How does a binder cover a patch of exposed valine and methionine while satisfying the acidic side chains and open backbone around it? That is the problem posed by this site on a bacterial anaerobic benzoate catabolism transcriptional regulator, where a helix lies near a carboxylate-rich C-terminal tail.

Target: MSVLIKKNVQIIERNGKPEYAVLPYDDYIALTGYDNGQTVPHEVVEMMVVDDMSIIKAWRKYLGLTQKNVAAKAGISQSALAQIERAGQNPHRNTLVKLAKAMNLQLEQLDLEEN

Starting nanobody: QVQLVESGGGLVQAGGSLRLSCAASGAFLDAEYTTWFRQAPGKEREFVAAVFTGDGKETYLPSVKGRFTISRDNAKNTVYLQMSSLKPEDTAVYYCGGLERVGLGSGRLYRYWGQGTQVTVSS

Structure prediction before any mutation:
């Protein structure tokens, strides 16, 4: 894994006070989740961090989807989805692919790497 | 590979203050969302505070709001938790963590967490 260094932000000041930041467009997209559907929205990240939700549950709630409908589309039981949504679970990649399709997400939007 | 190192814990009397630090070992921490959480013996892990790198939004566990302050030193890529008016119920191992996007334009997330630092508040 490469280390990303944030050197590409220009700060525009007025009266010695920071007022604007200028950054590369790709950094802006990565920070805001704007326009491409391949990123994880800040609200989903906040649910994971603040409410300790699994990424799968956070996405489902963000999208306004029920467990019943997601499980049906993924071809698994509702009880299986409930188990998968518990914090600390590490479902098989095949299951993540099914869930991504069921929620109209890219697999990368459910893929969490850990230190 | 990023490793997080918490420091600043210790024993303090009720009403006292501590400042915890979270620094990356040998690498620059670049988390989009940086957090503190804690775990007391026999209890589940509990969110304490977080700061978002983008707009600087701070979020706190209600029971610590007004007593704890999270902050980030961008030049040092270090996150702090300033704790004041400490209570015995604040006794726990405190962990820092981060969540960042892996690669620009990717939806993938990379989660970091540390080893923890013990805070003990005596009555």
């Amino acid at each position: 894994m490469s280390v990303l260094i944030k050197k590409n932000v220009q700060i525009i000041e007025r009266n010695g006070k920071p007022e604007y930041a200028v950054l590369p467009y790709d950094d802006y997209i990565a920070l805001t989740g704007y326009d491409n559907g391949q990123t994880v929205p800040h609200e989903v990240v906040e649910m994971m961090v603040v409410d300790d939700m699994s990424i799968i549950k956070a996405w489902r709630k963000y999208l306004g989807l029920t467990q019943k409908n997601v499980a049906a589309k993924a071809g698994i039981s509702q009880s299986a989805l409930a188990q998968i949504e518990r914090a600390g679970q590490n479902p098989h990649r095949n299951t993540l692919v099914k869930l991504a399709k069921a929620m109209n997400l890219q697999l990368e939007q459910l893929d969490l790497e850990e230190n | 590979q990023v490793q997080l190192v918490e420091s600043g814990g210790g024993l303090v009397q009720a009403g006292g203050s501590l400042r915890l630090s979270c620094a990356a070992s040998g690498a620059f921490l670049d988390a989009e969302y940086t957090t503190w959480f804690r775990q007391a013996p026999g209890k589940e892990r509990e969110f304490v505070a977080a700061v978002f790198t983008g707009d600087g939004k701070e979020t706190y566990l209600p029971s610590v709001k007004g007593r704890f302050t999270i902050s980030r030193d961008n030049a040092k890529n270090t996150v702090y938790l300033q704790m004041s008016s400490l209570k015995p119920e604040d006794t726990a191992v405190y962990y820092c963590g981060g969540l960042e996007r892996v690669g620009l334009g990717s939806g993938r997330l990379y989660r970091y967490w540390g080893q923890g630092t013990q805070v003990t508040v005596s009555s």

Numbering runs sequentially along each chain, without an antibody scheme. All structures are computed, and each mutation's effect is inferred from the predicted interface rather than measured.

## Candidate 1: positions 30 and 110

We begin with p.Asp30Ser, at a CDR1 residue without steady target contact, and p.Tyr110Thr, which removes a CDR3 ring lying against target Glu113. Following these mutations, the complex shows impaired predicted binding. Thr110 touches target Glu113 and Asn115, Ser30 stays free, and binder Leu109 loses a backbone hydrogen bond to target Asp111. The missing ring is the likelier cause, though neither mutation is isolated.

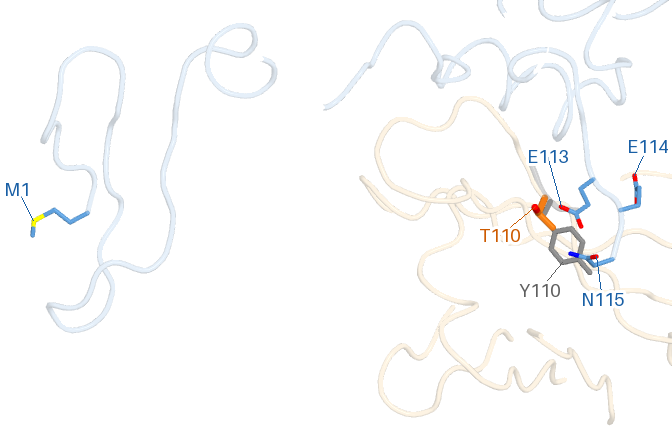
Binder p.Tyr110Thr, with the old side chain gray, the new one orange, and target residues including Glu113 and Asn115 blue. Here and below, any dashes link polar atoms that lie close in one sampled model; the description keeps to bonds found in a majority of the models.

## Candidate 2: position 109

In CDR3, p.Leu109Asn replaces a leucine that rests on target Val40 and Met48 while its backbone pairs with Asp111 and Glu113. Predicted binding after this mutation deteriorates sharply. No reliable pose emerges, probably because an amide is costly to bury against hydrocarbon.

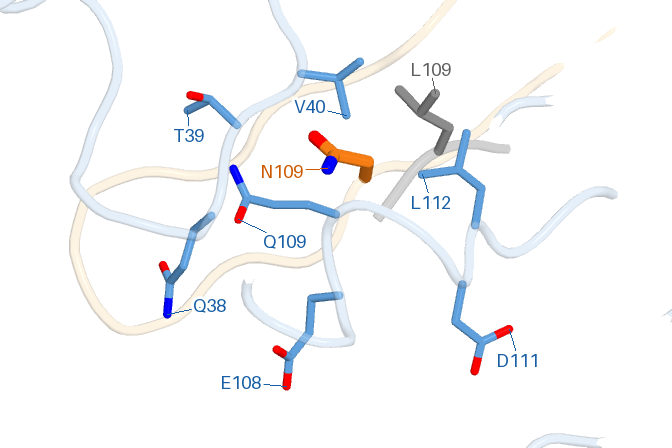
Binder p.Leu109Asn with target Val40, Asp111 and Leu112.

## Candidate 3: positions 101, 108 and 110

Next come p.Arg101Tyr, p.Arg108Lys and p.Tyr110Arg, all in CDR3. Arg101 hydrogen-bonds to the target's Val40 backbone, Arg108 pairs with its Glu108 backbone and forms salt bridges to Asp111 and Glu113, and Tyr110 leans on that same Glu113. With these mutations, the complex is predicted to hold about as before, and they are not kept.

Tyr101 preserves the hydrogen bond and packs against target Val40 and Val45. Lys108 keeps the salt bridges but loses the backbone pairing, while Arg110 gains a bridge to target Glu113. Gains and losses may cancel.

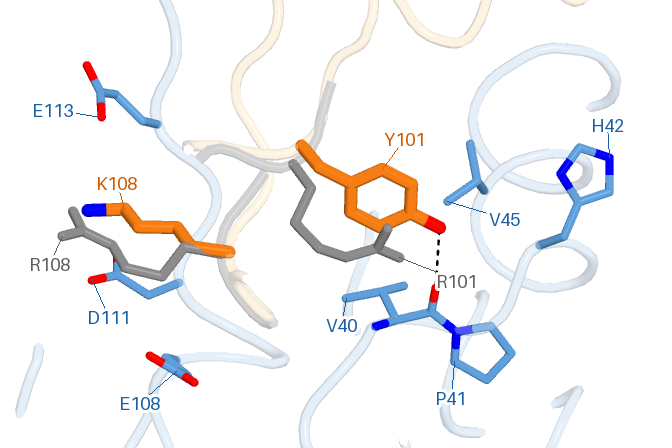
Binder p.Arg101Tyr and p.Arg108Lys with target Val40, Val45, Asp111 and Glu113.

## Candidate 4: positions 30 and 108

Here p.Asp30Asn, away from the contacts, joins p.Arg108Pro, at the arginine holding the target's acidic tail. Think of the pair as a large downgrade to predicted binding. Pro108 still touches target Asp111, but the salt bridges and backbone pairing vanish, as does binder Arg101's hydrogen bond. Proline has neither a charge nor a backbone NH, making it the main suspect.

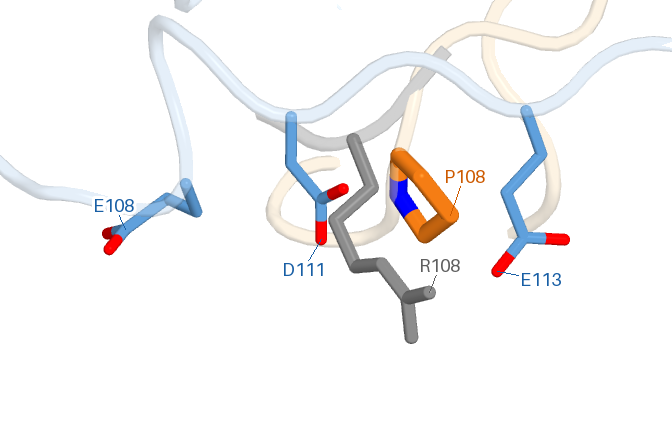
Binder p.Arg108Pro with target Glu108, Asp111 and Glu113.

## Candidate 5: positions 33, 52 and 104

This candidate combines p.Tyr33Arg, p.Phe52Leu and p.Leu104Glu. CDR1's Tyr33 spans His42, Val45, Glu46 and Val49 on the target helix, CDR2's Phe52 meets that histidine, and CDR3's Leu104 has no steady partner. In this binder, the combination greatly reduces predicted binding. The pose becomes uncertain, plausibly because both rings are stripped from the helix.

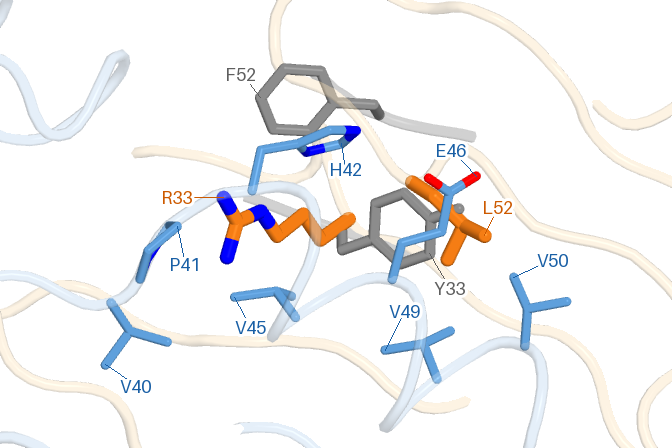
Binder p.Tyr33Arg and p.Phe52Leu, laid onto the earlier pose, with target His42, Val45, Glu46 and Val49.

## Candidate 6: positions 50, 109 and 110

Now p.Ala50Arg enlarges a CDR2 residue that grazes target Val49, while p.Leu109Arg and p.Tyr110Asn replace the leucine on target Val40 and Met48 and the ring on Glu113. Following these mutations, the modelled complex shows severely impaired binding. It has no dependable pose; either arginine could be forcing charge onto a nonpolar surface.

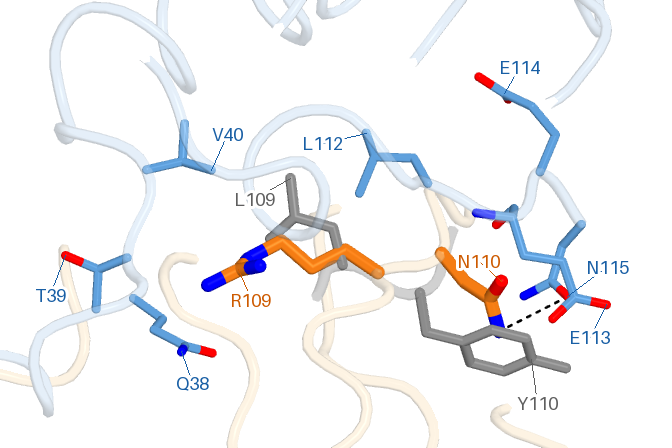
Binder p.Leu109Arg and p.Tyr110Asn with target Val40, Leu112 and Glu113.

## Candidate 7: positions 52 and 104

The mutations are p.Phe52Asp, at the ring against target His42, and p.Leu104Val, at a residue without lasting contact. Predicted binding afterwards deteriorates greatly. There is no trustworthy pose to inspect, but trading a ring for a carboxylate near an acidic helix seems more damaging than trimming a leucine.

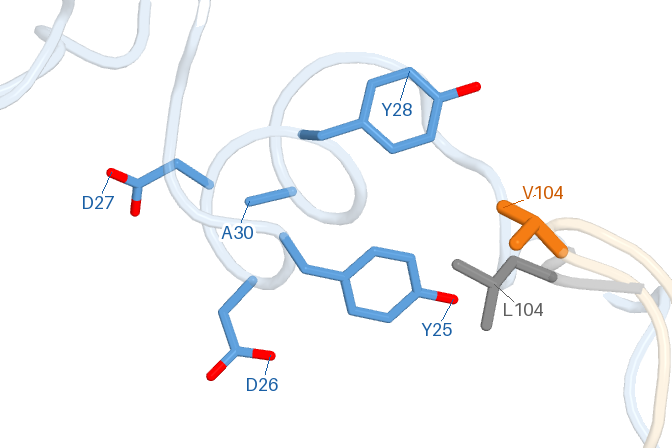
Binder p.Leu104Val with target Tyr25, Asp26 and Tyr28.

## Candidate 8: positions 33, 105 and 109

Here p.Tyr33Gln removes the ring across the target helix, p.Gly105Asn alters a CDR3 glycine brushing target Gln38, and p.Leu109Val shortens the leucine on target Val40 and Met48. Owing to this set, the complex is predicted to weaken drastically. The binder finds no settled position, perhaps through lost packing at its position 33, 109 or both.

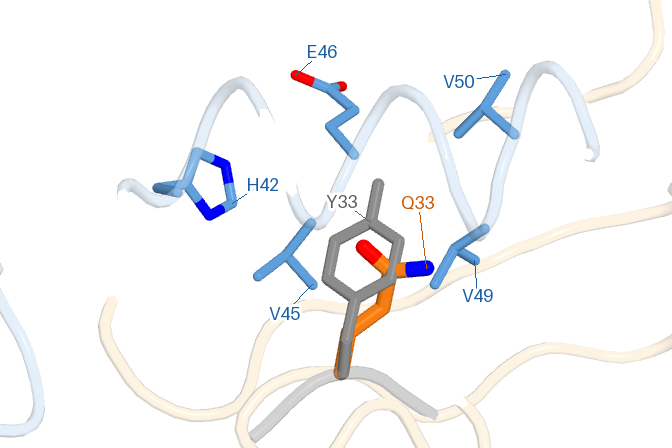
Binder p.Tyr33Gln, laid onto the earlier pose, with target His42, Val45 and Val49.

## Candidate 9: position 33

Now p.Tyr33Gln comes alone, replacing the ring over target His42, Val45, Glu46 and Val49. Think of it as a major downgrade to expected binding. This mutation suffices to leave the pose undefined, suggesting that a flexible amide cannot stand in for a broad aromatic face.

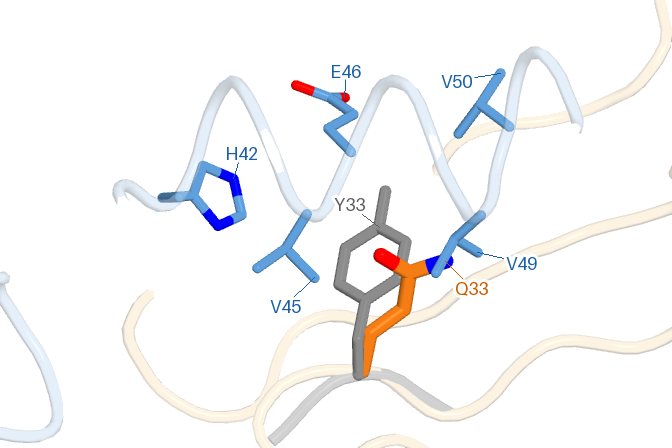
Binder p.Tyr33Gln alone, superposed on the earlier pose, with target His42, Glu46 and Val49.

## Candidate 10: positions 57, 107 and 109

With p.Lys57Ala, CDR2 gives up the lysine bridging to target Glu46. Alongside it, p.Gly107Arg replaces a CDR3 glycine skimming target residues 38–40, 108 and 109, and p.Leu109Phe enlarges the leucine on target Val40 and Met48. In this binder, they steeply reduce computed binding. No clear pose remains, and either crowding or the missing salt bridge could be responsible.

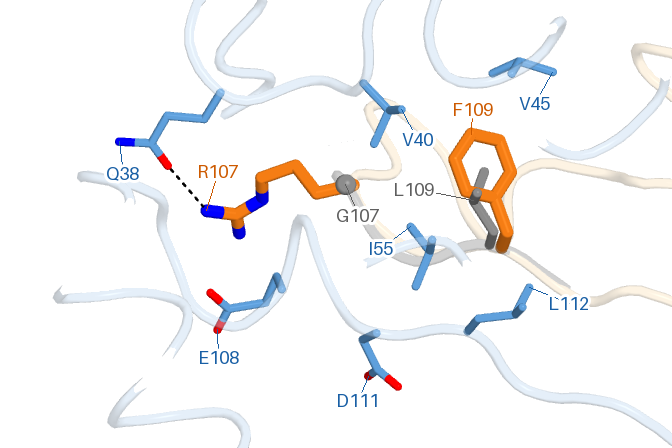
Binder p.Leu109Phe and p.Gly107Arg with target Gln38, Val40, Val45 and Glu108.

## Candidate 11: positions 52 and 105

Here p.Phe52Tyr adds a hydroxyl to the ring on target His42, and p.Gly105Asn replaces the glycine near target Gln38. Following these mutations, the complex shows improved predicted binding, and this becomes the working design.

Tyr52 stays on the histidine, while Asn105 lightly brushes target Tyr34, Asp35, Thr39 and Glu108. Binder Arg111 gains a hydrogen bond to the target's Met48 backbone, and binder Arg108 loses its bridge to target Asp111. These shifts do not reveal which mutation helps.

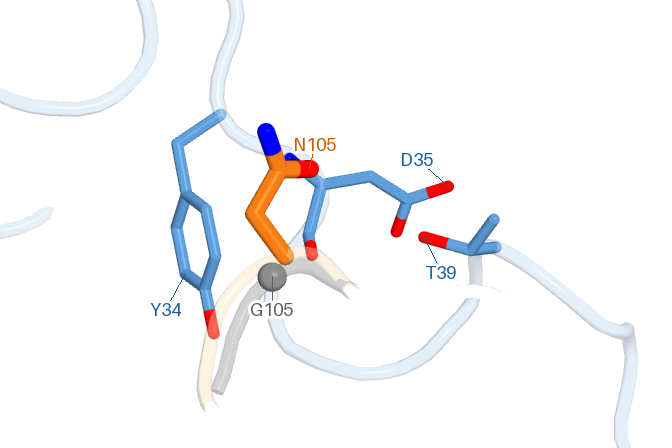
Binder p.Gly105Asn with target Tyr34, Asp35 and Thr39.

## Candidate 12: position 101

The mutation p.Arg101Thr shortens the residue hydrogen-bonded to the target's Val40 backbone. Modelled binding after it deteriorates sharply. Thr101 has no steady partner and binder Leu109 leaves target Val45, although binder Thr35 picks up target Val49. Reach probably matters more than charge, since tyrosine keeps the bond in candidate 3.

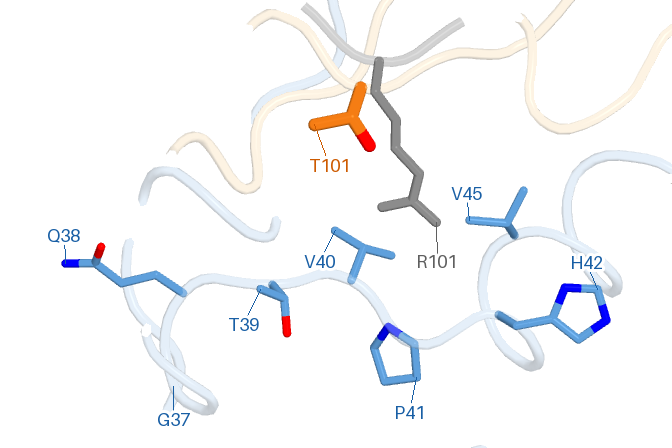
Binder p.Arg101Thr with target Val40, Pro41 and Val45.

## Candidate 13: position 110

Now p.Tyr110Arg comes by itself, replacing the ring against target Glu113. Owing to it, the complex is predicted to strengthen, and the working design takes it up. Arg110 keeps the packing and adds a salt bridge to that glutamate, while framework Trp113 gains a hydrogen bond to target Glu114. Charge complementarity is the likely benefit, possibly masked by the other mutations in candidate 3.

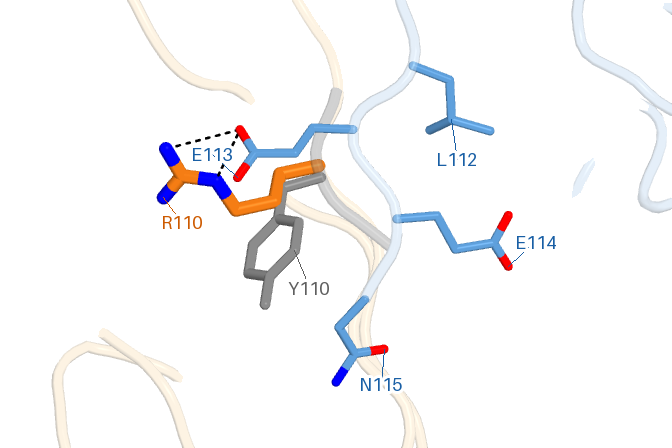
Binder p.Tyr110Arg with target Glu113 and Glu114.

## Candidate 14: position 106

In CDR3, p.Ser106Pro replaces a serine that only grazes target Gln38, Thr39 and Val40. Think of it as roughly neutral for predicted binding; the working design keeps serine. Pro106 settles against target Gln38, Gln106 and Glu108, but binder Arg108 and Leu109 lose contacts with target Asp111, apparently an even trade.

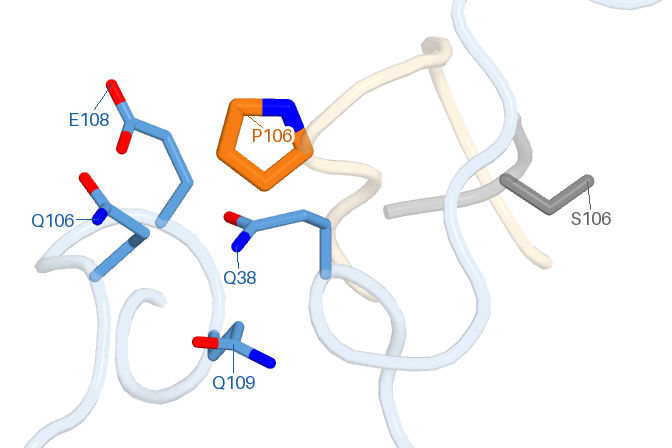
Binder p.Ser106Pro, with the old binder laid onto the new pose, beside target Gln38, Gln106 and Glu108.

## Candidate 15: positions 33 and 109

Here p.Tyr33Leu replaces the helix-covering ring, which now also hydrogen-bonds to target His42, and p.Leu109Ala truncates the leucine on target Val40, Val45 and Met48. In this binder, the pair greatly reduces expected binding. The pose is unresolved although both replacements are nonpolar, suggesting that size and shape matter at one or both positions.

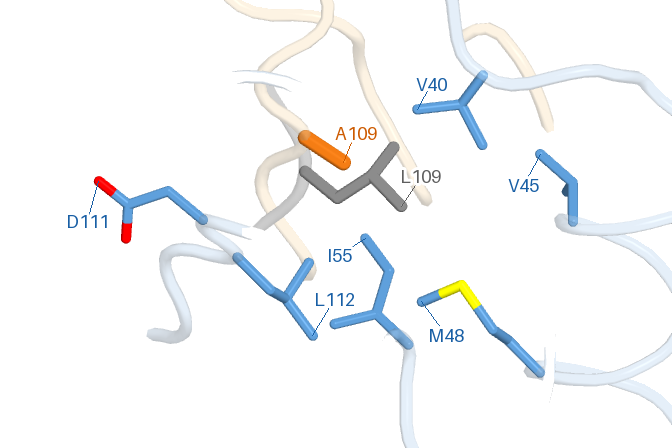
Binder p.Leu109Ala with target Val40, Val45 and Met48.

## Candidate 16: positions 99, 104 and 107

CDR3 receives p.Leu99Ile, p.Leu104Asp and p.Gly107Ala. Leu99 lies on target Val45 and Val49, Leu104 now touches target Tyr25, and Gly107 skims target residues 38–40, 108 and 109. Following these mutations, the complex shows improved predicted binding, and all are carried forward.

Ile99 packs against target Val45 and Met48, Asp104 has no steady partner, and Ala107 keeps the same glancing contacts. Repacking or a stiffer loop might help, but the contacts give no clear explanation. Binder Leu109 loses its backbone bond to target Asp111, which therefore looks dispensable.

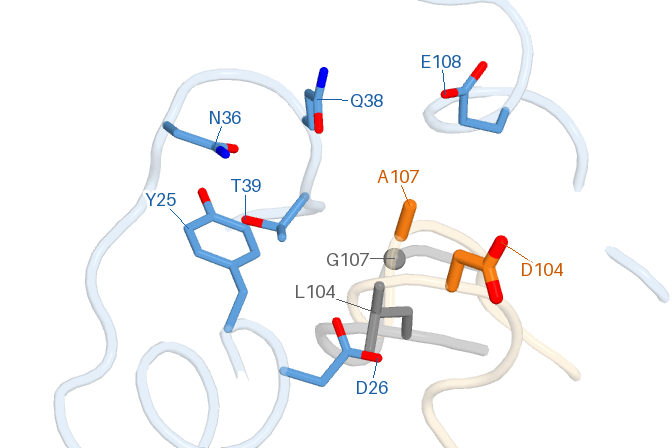
Binder p.Gly107Ala and p.Leu104Asp with target Tyr25, Gln38, Thr39 and Glu108.

## What the target wants

The best design is candidate 16, predicted to bind far better than the start. It carries p.Phe52Tyr, p.Leu99Ile, p.Leu104Asp, p.Gly105Asn, p.Gly107Ala and p.Tyr110Arg.

Final sequence: QVQLVESGGGLVQAGGSLRLSCAASGAFLDAEYTTWFRQAPGKEREFVAAVYTGDGKETYLPSVKGRFTISRDNAKNTVYLQMSSLKPEDTAVYYCGGIERVGDNSARLRRYWGQGTQVTVSS

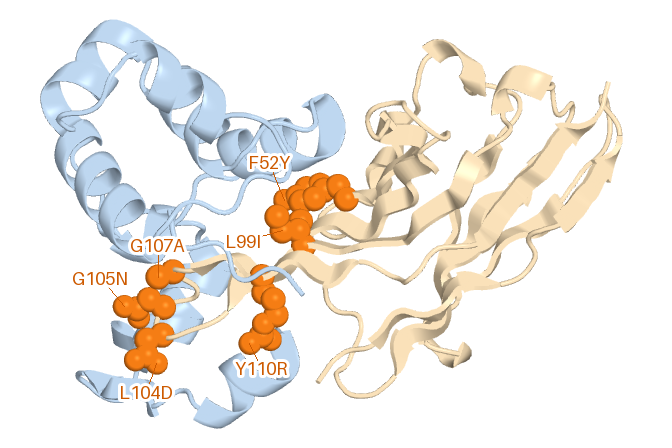
The final complex, with the target pale blue, the binder pale orange and the mutated side chains as orange spheres.

On the target helix, the predictions favor tyrosine at binder position 33, an aromatic ring at 52 and a branched aliphatic residue at 99, with framework Phe47 covering target Val49 and Val50. They favor leucine at binder position 109, fitted against target Val40, Val45 and Met48, and a hydrogen-bonding residue at 101 long enough to reach the target's Val40 backbone.

Along the acidic tail, they favor backbone pairing through binder residues 109 and 111, with positive side chains at 108 and 110. Binder positions 104–107 allow some variety. The clearest things to avoid in the binder are glutamine at 33, asparagine at 109 and threonine at 101. Proline at 108, aspartate at 52 and the other replacements tried at 33 and 109 also look unfavorable, though that evidence comes only from combined mutations.